# Mutating an antibody Fv against phosphoribosyl-ATP pyrophosphatase

The starting design was an antibody Fv that sat across a largely helical surface of phosphoribosyl-ATP pyrophosphatase from Variovorax paradoxus. Every structure described here, and every gain, loss or tie in binding, was computed rather than measured.

Target: MTATVNTSDALARLAAVIESRLPARGGDPDKSYVARLLHKGPDAFLKKIGEEATEVVMAAKDADHGGDRTKIVNEVADLWFHTMVALAHYGFSPGEVIAELERREGTSGIEEKALRKAQAREASND

Starting Fv: VH: QVQLVQSGAEVKKPGASVKVSCKASGYTFTYYSIHWVRQAPGQGLEWMGYISLRFGELKYNEKFKGKATMTSDTSASTAYMELSSLRSDDTAVYYCARGYFVFYILDYWGQGTTVTVSS VL: DIVMTQSPSTLSASVGDRVTITCKASQSITFLLAWYQQKPGKAPKLLISDASTLQSGVPSRFSGSGSGTEFTLTISSLQPDDFATYFCQQALETPLTFGQGTKLEIK

Predicted structure:
Amino acid sequence: MTATVNTSDALARLAAVIESRLPARGGDPDKSYVARLLHKGPDAFLKKIGEEATEVVMAAKDADHGGDRTKIVNEVADLWFHTMVALAHYGFSPGEVIAELERREGTSGIEEKALRKAQAREASND
Amino acid sequence: QVQLVQSGAEVKKPGASVKVSCKASGYTFTYYSIHWVRQAPGQGLEWMGYISLRFGELKYNEKFKGKATMTSDTSASTAYMELSSLRSDDTAVYYCARGYFVFYILDYWGQGTTVTVSS
Amino acid sequence: DIVMTQSPSTLSASVGDRVTITCKASQSITFLLAWYQQKPGKAPKLLISDASTLQSGVPSRFSGSGSGTEFTLTISSLQPDDFATYFCQQALETPLTFGQGTKLEIK
Repeated sequence: MTATVNTSDALARLAAVIESRLPARGGDPDKSYVARLLHKGPDAFLKKIGEEATEVVMAAKDADHGGDRTKIVNEVADLWFHTMVALAHYGFSPGEVIAELERREGTSGIEEKALRKAQAREASND
Repeated sequence: QVQLVQSGAEVKKPGASVKVSCKASGYTFTYYSIHWVRQAPGQGLEWMGYISLRFGELKYNEKFKGKATMTSDTSASTAYMELSSLRSDDTAVYYCARGYFVFYILDYWGQGTTVTVSS
Repeated sequence: DIVMTQSPSTLSASVGDRVTITCKASQSITFLLAWYQQKPGKAPKLLISDASTLQSGVPSRFSGSGSGTEFTLTISSLQPDDFATYFCQQALETPLTFGQGTKLEIK
């Protein structure tokens, strides 16, 4: 069965949920886990990023030794979630991260072509 | 093939306790939350609380603090709710439902457990 | 607590009719609203999440709209299988709260 889920839509909806729970938007730490993370401040969700990154490594090692491979997707999902909490706190969106990755893909190719042309021109002068 | 299968109907006398089970299958139990929702005869839906194992979240509706106790057994992929000091107005169908700690949408529900409290 | 108010409480309609059920929140819940269908003796079934997102396997005659404090569930052409009670639920914050329900009866 071909998946029809639009990844950009799912990330945008998750980002909107996280943003709705920001202190500036009236998020209540007693009524939402996400609001509680944002209220506690950066040490709380930044520590979670480190923890989830370790859990990704452990899930991968478990999979290499006969463990449940689906744990990798779950741990990466948790890591992505906490990085998105951090983005929201600092005033950024997942779309800005995607744009940066796209820029590196296109910029890397353009810079590589320009460099080759410059090198070719320099060699032909002597 | 997400499924939540609950324990069978219970008939209890006032003052007794009951423990309802909710066995999950078709997904990784620890990455989602289990919510409990009750429905008294002929009435609407009333949220009782949730338990989320991943991040140690346990939240009760204030109305049910002291009445309900939610626990889970990860090795059995099973959530439990115990109701204590039963009264006749605790007669209801009790549902478990799957949610997530970020999204408070209840996407899969158990079949319900009828608890009847009568003399 | 956020109070969810549904209208009407009971609705009688014929097969083929367009049916609209309204849900009102006591404060803004943005788009964080779910609709459930419950048939007699059965558990509720999620129809719509995030005000308008139709769940997999739900017939396309069901649709949801709204944001903020007012939301609607619409059935474009009522079928016999749609005879049920419908509940809205806010998903913004705990305690989660449901509307009192709308019983849809077929004439």

Numbering is sequential along each chain, and binder residues are marked VH or VL. VH Arg54 formed salt bridges with target Glu52, Glu75 and Asp78, while VH Tyr31 lay against target Asn74 and Glu75. VH Phe55 and the CDR-H3 loop between them covered a more hydrophobic area that included target Leu14, Val17, Tyr33, Val34 and Phe81. VL met the target helix carrying Arg13, Val17 and Arg21, and reached the target loop at Lys31. In each trial, the parent was the best design so far.

1. Tryptophan in place of VH Val102 was predicted to be neutral for affinity, and the parent was kept. Valine had rested against target Val34 and Phe81, whereas the indole kept only Phe81. VH Tyr104 also lost its hydrogen bond to the target Tyr33 backbone, so the extra bulk seemed to rearrange the interface without improving it.

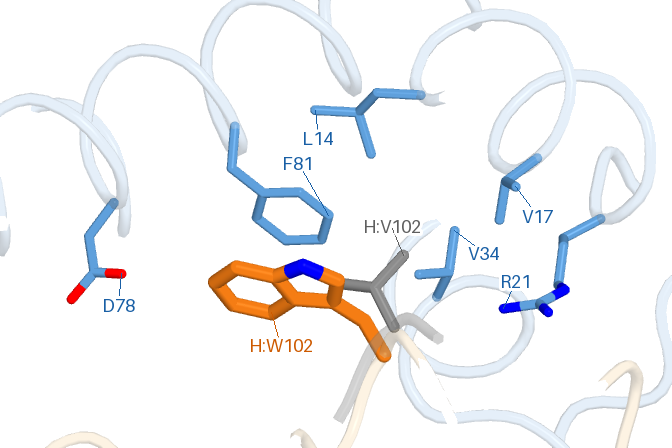
Tryptophan in place of VH Val102, with the old side chain gray, the new one orange and target residues, including Val34 and Phe81, blue. Throughout, dashed lines are the polar contacts of just the one model drawn; the description keeps to bonds found in a majority of the models.

2. Binding was evaluated for tyrosine in place of VH Arg54, which hurt it in the prediction. The phenol lay against target Asp78 and hydrogen-bonded to it, but the salt bridges to Glu52, Glu75 and Asp78 were gone. A neutral ring was probably a poor substitute for a positive charge among these carboxylates.

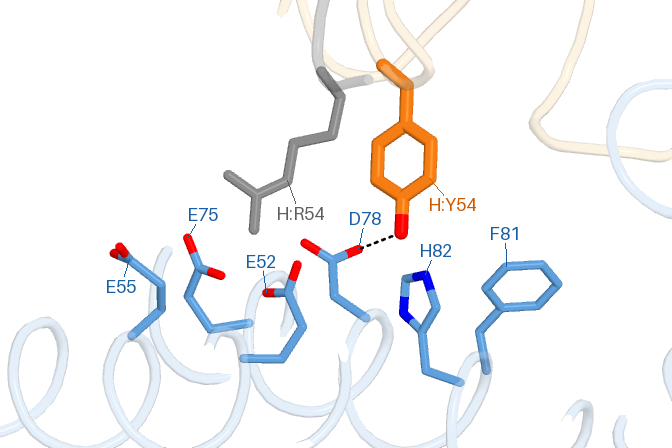
Tyrosine in place of VH Arg54, with target Glu52, Glu75 and Asp78.

3. With isoleucine in place of VH Val102, the Fv was expected to bind as before. The slightly longer side chain preserved the packing against target Val34 and Phe81 and also reached Tyr33. The site apparently had room for it, but the added contact brought no clear advantage, and valine stayed.

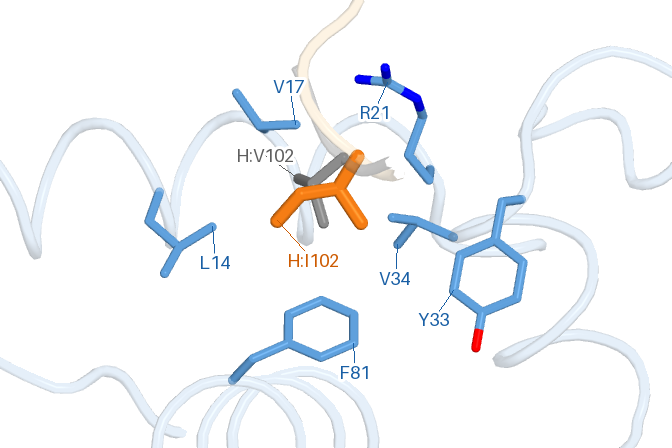
Isoleucine in place of VH Val102, with target Tyr33, Val34 and Phe81.

4. When leucine was introduced in place of both VH Tyr31 and VH Phe101, predicted binding weakened. VH Leu31 still touched target Asn74 but lost the packing and hydrogen bond to Glu75, and VH Leu101 kept target Phe81 while losing Tyr33. Each leucine covered less than the ring it replaced, and either could have been responsible.

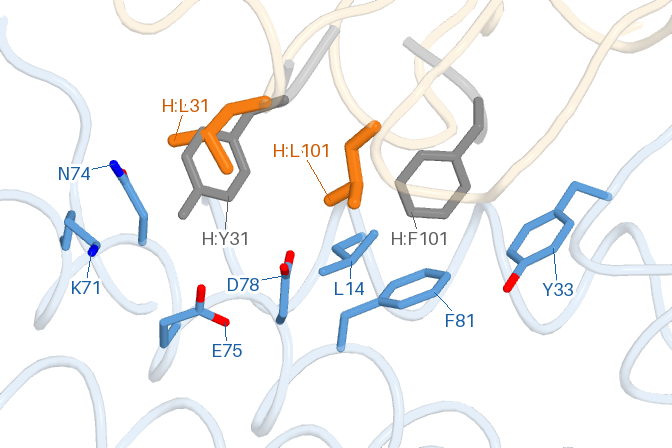
Leucines in place of VH Tyr31 and VH Phe101, with target Tyr33, Asn74, Glu75 and Phe81.

5. With tyrosine in place of VH Arg54 and proline in place of VH Ile105, modelled recognition of the target deteriorated. The tyrosine again exchanged the salt bridges for contact with target Asp78, the pose shifted, and VH Tyr31 let go of target Glu75. Neither residue at VH 105 touched the target consistently, and since tyrosine alone had already cost something, the proline's share was unclear.

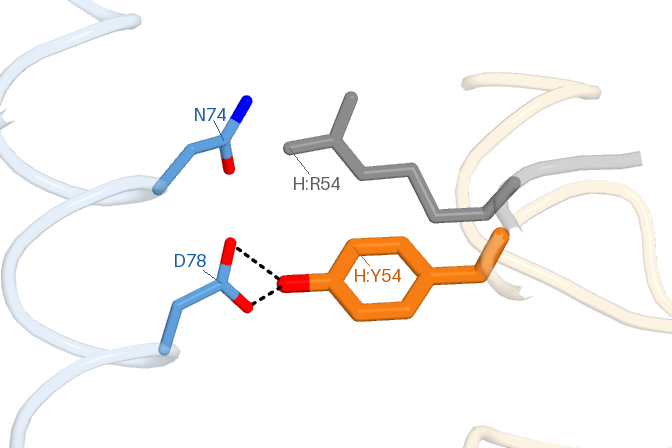
Tyrosine in place of VH Arg54, with target Asn74 and Asp78 and the parent overlaid on the new pose.

6. Glycine in place of VH Arg54, compared with the parent, produced far looser predicted binding. No reliable pose emerged, so there were no new contacts to interpret. Glycine offered the acidic patch neither a charge nor the side-chain hydrogen bond that tyrosine had managed, which plausibly explained the larger loss.

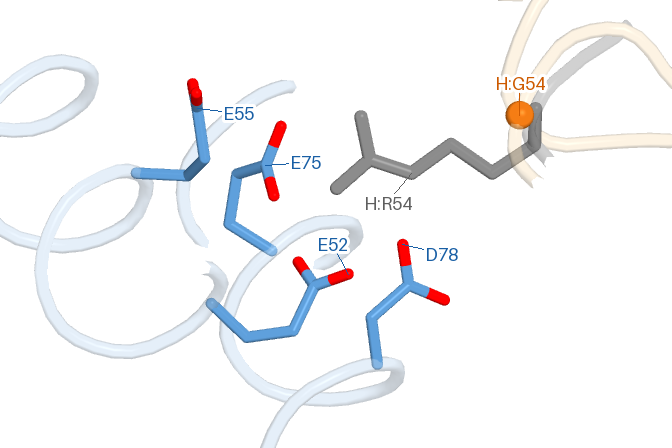
Glycine in place of VH Arg54, with target Glu52, Glu55, Glu75 and Asp78.

7. Lysine in place of VL Ala91, together with glutamine in place of VL Thr94, reduced computed affinity. The lysine, like the alanine, only grazed target Arg21. The glutamine kept the main-chain hydrogen bond to target Lys31 and lay against that residue, but lost the threonine's additional bond to its backbone. That loss, or a positive charge near the arginine, might have been the cause.

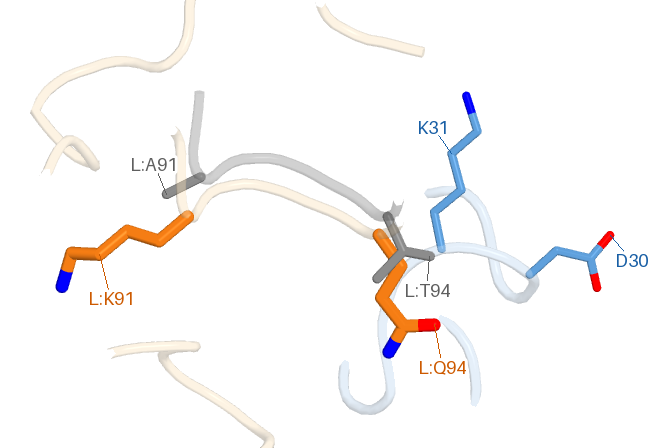
Lysine in place of VL Ala91 and glutamine in place of VL Thr94, with target Asp30 and Lys31.

8. Histidine in place of VH Tyr31 was evaluated next, and it hurt predicted binding. It retained the packing and hydrogen bond to target Glu75 but no longer covered Asn74, and VH Phe101 came away from target Tyr33 and Phe81. Keeping the hydrogen bond was apparently not enough, and the starting design remained the parent.

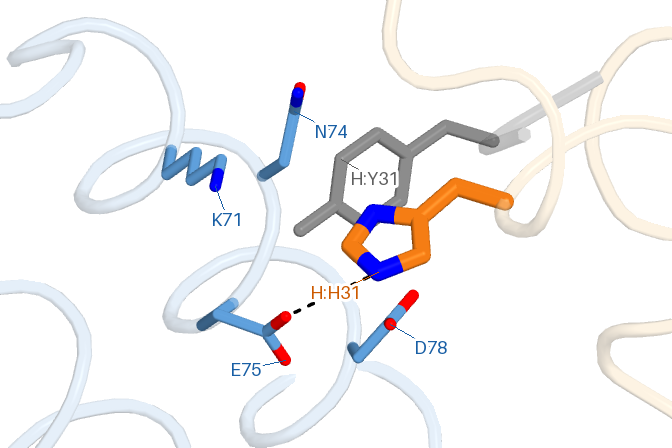
Histidine in place of VH Tyr31, with target Asn74 and Glu75.

9. Once arginine stood in place of VL Thr53, the Fv was predicted to bind more tightly, and this became the parent. Threonine had made no lasting contact, whereas arginine lay against target Arg13. Like charges would ordinarily repel, but guanidinium groups can stack, and the salt bridge from VL Asp50 to the same target residue may have eased the repulsion. VL Ala91 also gained a backbone hydrogen bond to target Arg21.

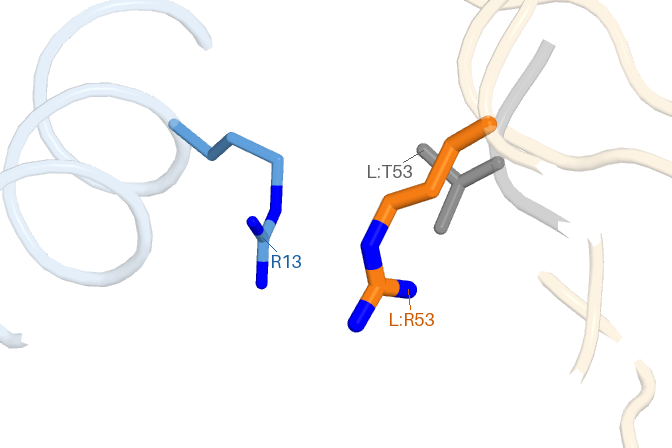
Arginine in place of VL Thr53, with target Arg13.

10. When phenylalanine was introduced in place of VL Leu92, modelled binding improved, and the mutation was carried forward. In this parent the leucine only brushed target Ser20 and Arg21. Phenylalanine settled against that arginine and hydrogen-bonded to it through the backbone, while VL Leu32 regained target Val17. An aromatic face suits an arginine side chain, although the benefit may have come partly from resettling nearby residues.

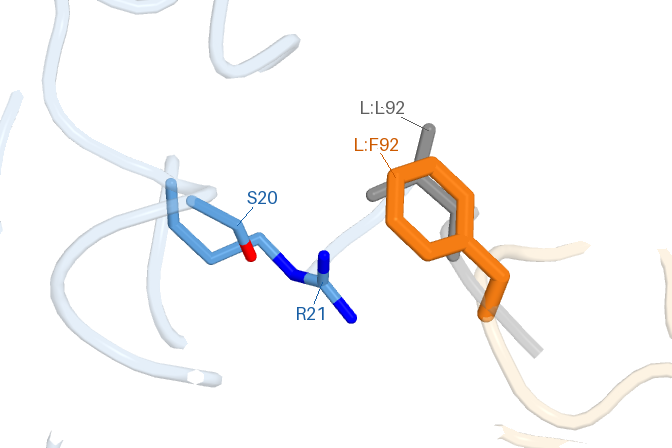
Phenylalanine in place of VL Leu92, with target Ser20 and Arg21.

11. With tyrosine in place of VH Arg54 and threonine in place of VL Arg53, predicted recognition deteriorated sharply. The salt bridges to the target's acidic patch disappeared, as did the packing between VL 53 and target Arg13, and the pose moved. Trials 2 and 9 had separately favored arginine at each position, so both mutations probably contributed.

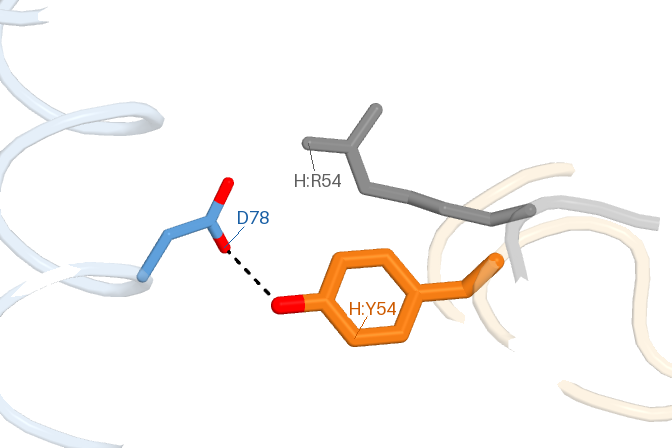
Tyrosine in place of VH Arg54, with target Asp78 and the parent superimposed on the new pose.

12. Tyrosine in place of VH Phe103 and serine in place of VL Arg53 produced slightly looser computed binding than the parent. The tyrosine kept target Leu14 but lost Val17, and the serine touched target Thr2 instead of Arg13. New contacts, including VL Phe31 against target Val17, may have softened the loss, which could not be assigned to either mutation alone.

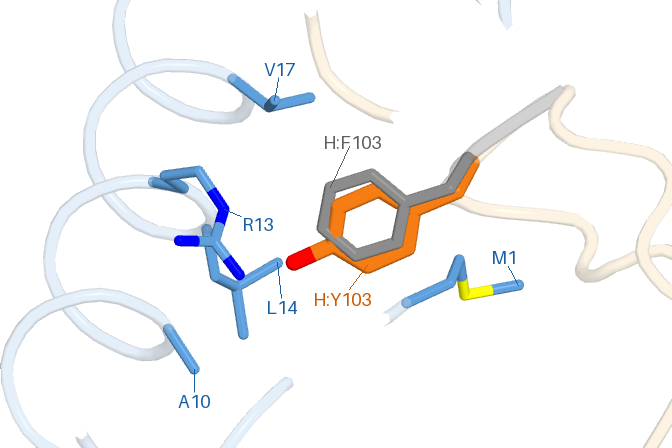
Tyrosine in place of VH Phe103, with target Arg13, Leu14 and Val17.

13. Lysine in place of VH Arg54 was neutral with respect to predicted affinity, so arginine stayed. Lysine made the same salt bridges to target Glu52, Glu75 and Asp78. Set beside the tyrosine and glycine results, this suggested that the site needed a positive charge on a long side chain, with no special requirement for guanidinium.

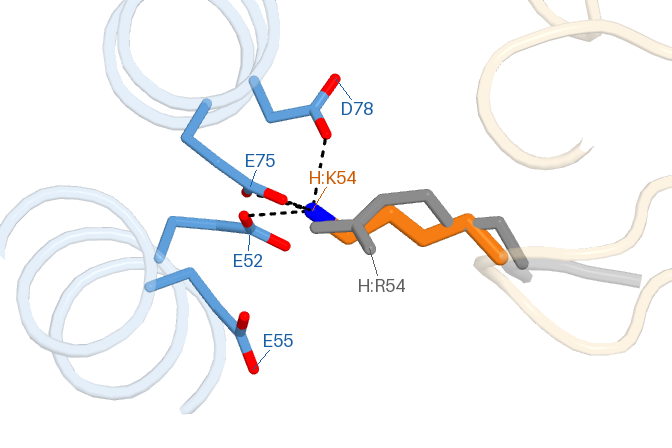
Lysine in place of VH Arg54, with target Glu52, Glu75 and Asp78.

14. Binding was computed for asparagine in place of VH Tyr31, and the mutation hurt it. The short amide hydrogen-bonded to target Asn74 but gave up the ring's packing and the bond to Glu75. The pose shifted, and VH Arg54 lost its salt bridge to target Glu52. Tyrosine's reach may therefore have helped to seat this whole end of the interface.

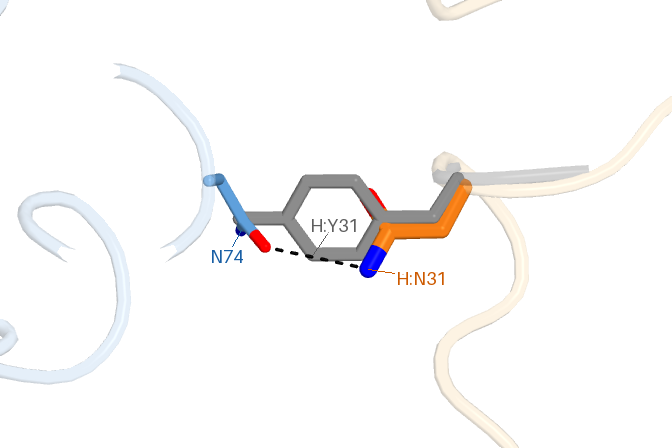
Asparagine in place of VH Tyr31, with target Asn74 and the parent overlaid on the new pose.

15. With threonine in place of VH Phe103 and isoleucine in place of VL Thr30, the Fv was expected to bind slightly more tightly, and both passed into the parent. VH Thr103 gave up target Leu14 but kept Val17. VL Ile30 reached that same valine from a position that had made no stable contact, and VL Phe31 joined it. Fuller burial of target Val17 was a plausible reason, but neither mutation was tested alone.

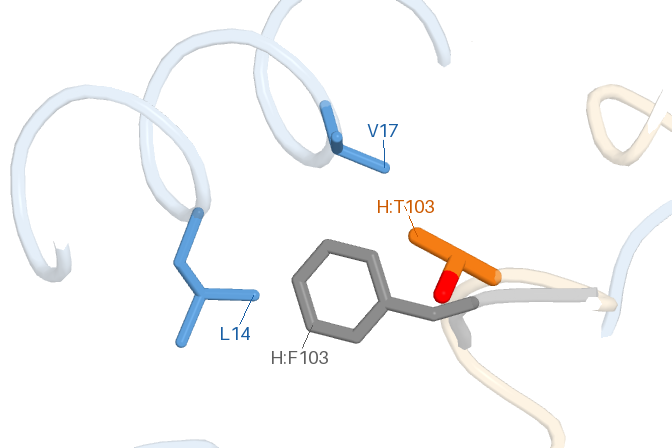
Threonine in place of VH Phe103, with target Leu14 and Val17.

16. When methionine was introduced in place of VL Leu32, predicted binding stayed about the same, and leucine was retained. Both side chains rested on target Val17, which suggested that either medium-sized hydrophobic residue could do the job.

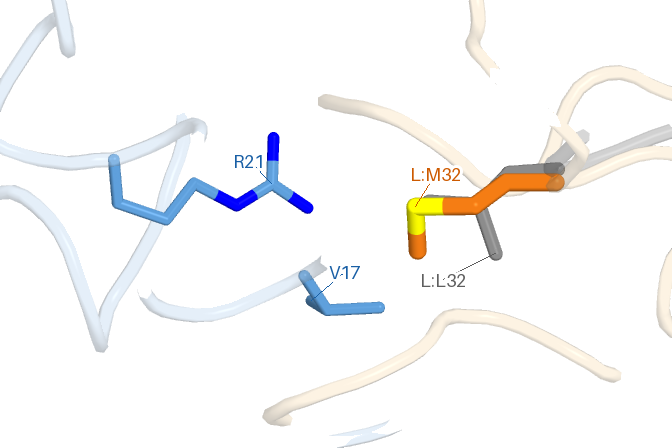
Methionine in place of VL Leu32, with target Val17 and Arg21.

17. With tryptophan in place of VL Glu93, modelled recognition continued essentially unaltered, and the parent stood. Glutamate had lain along target Lys31 and formed a salt bridge with it. The indole kept the packing and extended to target Asp28, so broader surface contact may have made up for the lost charge pair.

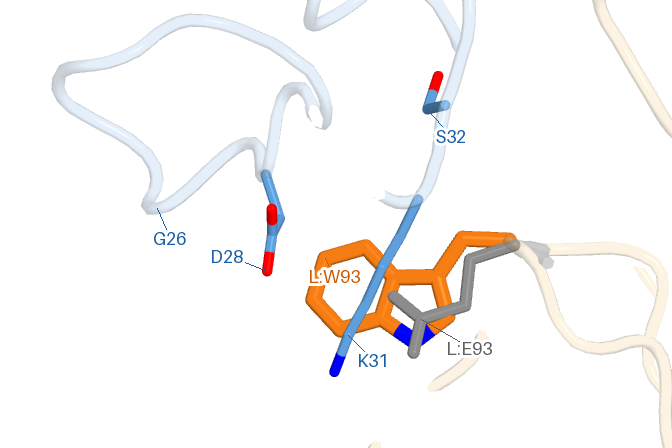
Tryptophan in place of VL Glu93, with target Asp28 and Lys31.

18. Leucine in place of VL Phe92 produced predicted binding equivalent to the parent's, and phenylalanine stayed. Leucine lost the packing against target Ser20 and Arg21 but kept the backbone hydrogen bond to the arginine, which it had lacked just before trial 10. That might explain why reversing a helpful mutation cost so little: the ring's value seemed to depend on its surroundings.

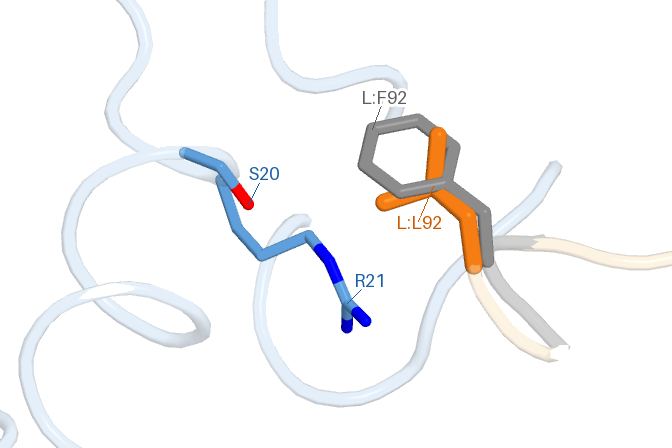
Leucine in place of VL Phe92, with target Ser20 and Arg21.

The best design overall came from trial 15. It carried threonine in place of VH Phe103, isoleucine in place of VL Thr30, arginine in place of VL Thr53 and phenylalanine in place of VL Leu92. It was predicted to bind far better than the starting Fv, and its interface was modelled with confidence.

Final Fv: VH: QVQLVQSGAEVKKPGASVKVSCKASGYTFTYYSIHWVRQAPGQGLEWMGYISLRFGELKYNEKFKGKATMTSDTSASTAYMELSSLRSDDTAVYYCARGYFVTYILDYWGQGTTVTVSS VL: DIVMTQSPSTLSASVGDRVTITCKASQSIIFLLAWYQQKPGKAPKLLISDASRLQSGVPSRFSGSGSGTEFTLTISSLQPDDFATYFCQQAFETPLTFGQGTKLEIK

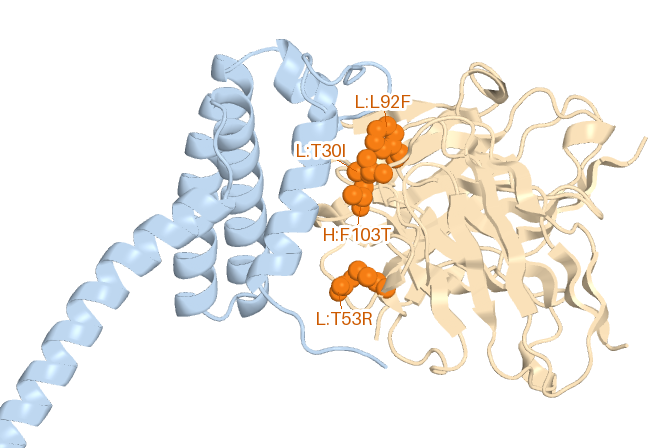
The final complex, with the target pale blue, the Fv pale orange and the side chains that differ from the start as orange spheres.

Against this target, the predictions most clearly favored a long, positively charged side chain at VH 54, either arginine or lysine, facing target Glu52, Glu75 and Asp78. Beside it, they preferred tyrosine at VH 31, spanning target Asn74 and Glu75. Over target Val34 and Phe81, valine at VH 102 was enough, and larger hydrophobic residues added nothing.

The predicted gains clustered along the target helix from Arg13 to Arg21. There the models favored arginine at VL 53 against target Arg13, and hydrophobic cover for target Val17 from VL 30 to 32, with isoleucine at VL 30 and threonine at VH 103 supported only as a pair. At VL 92 they favored a residue that kept the backbone hydrogen bond to target Arg21, which phenylalanine did in both settings examined. VL 32 tolerated methionine, and VL 93 tolerated tryptophan.

The predictions argued against removing the charge at VH 54, shortening the side chain at VH 31, and combining lysine at VL 91 with glutamine at VL 94.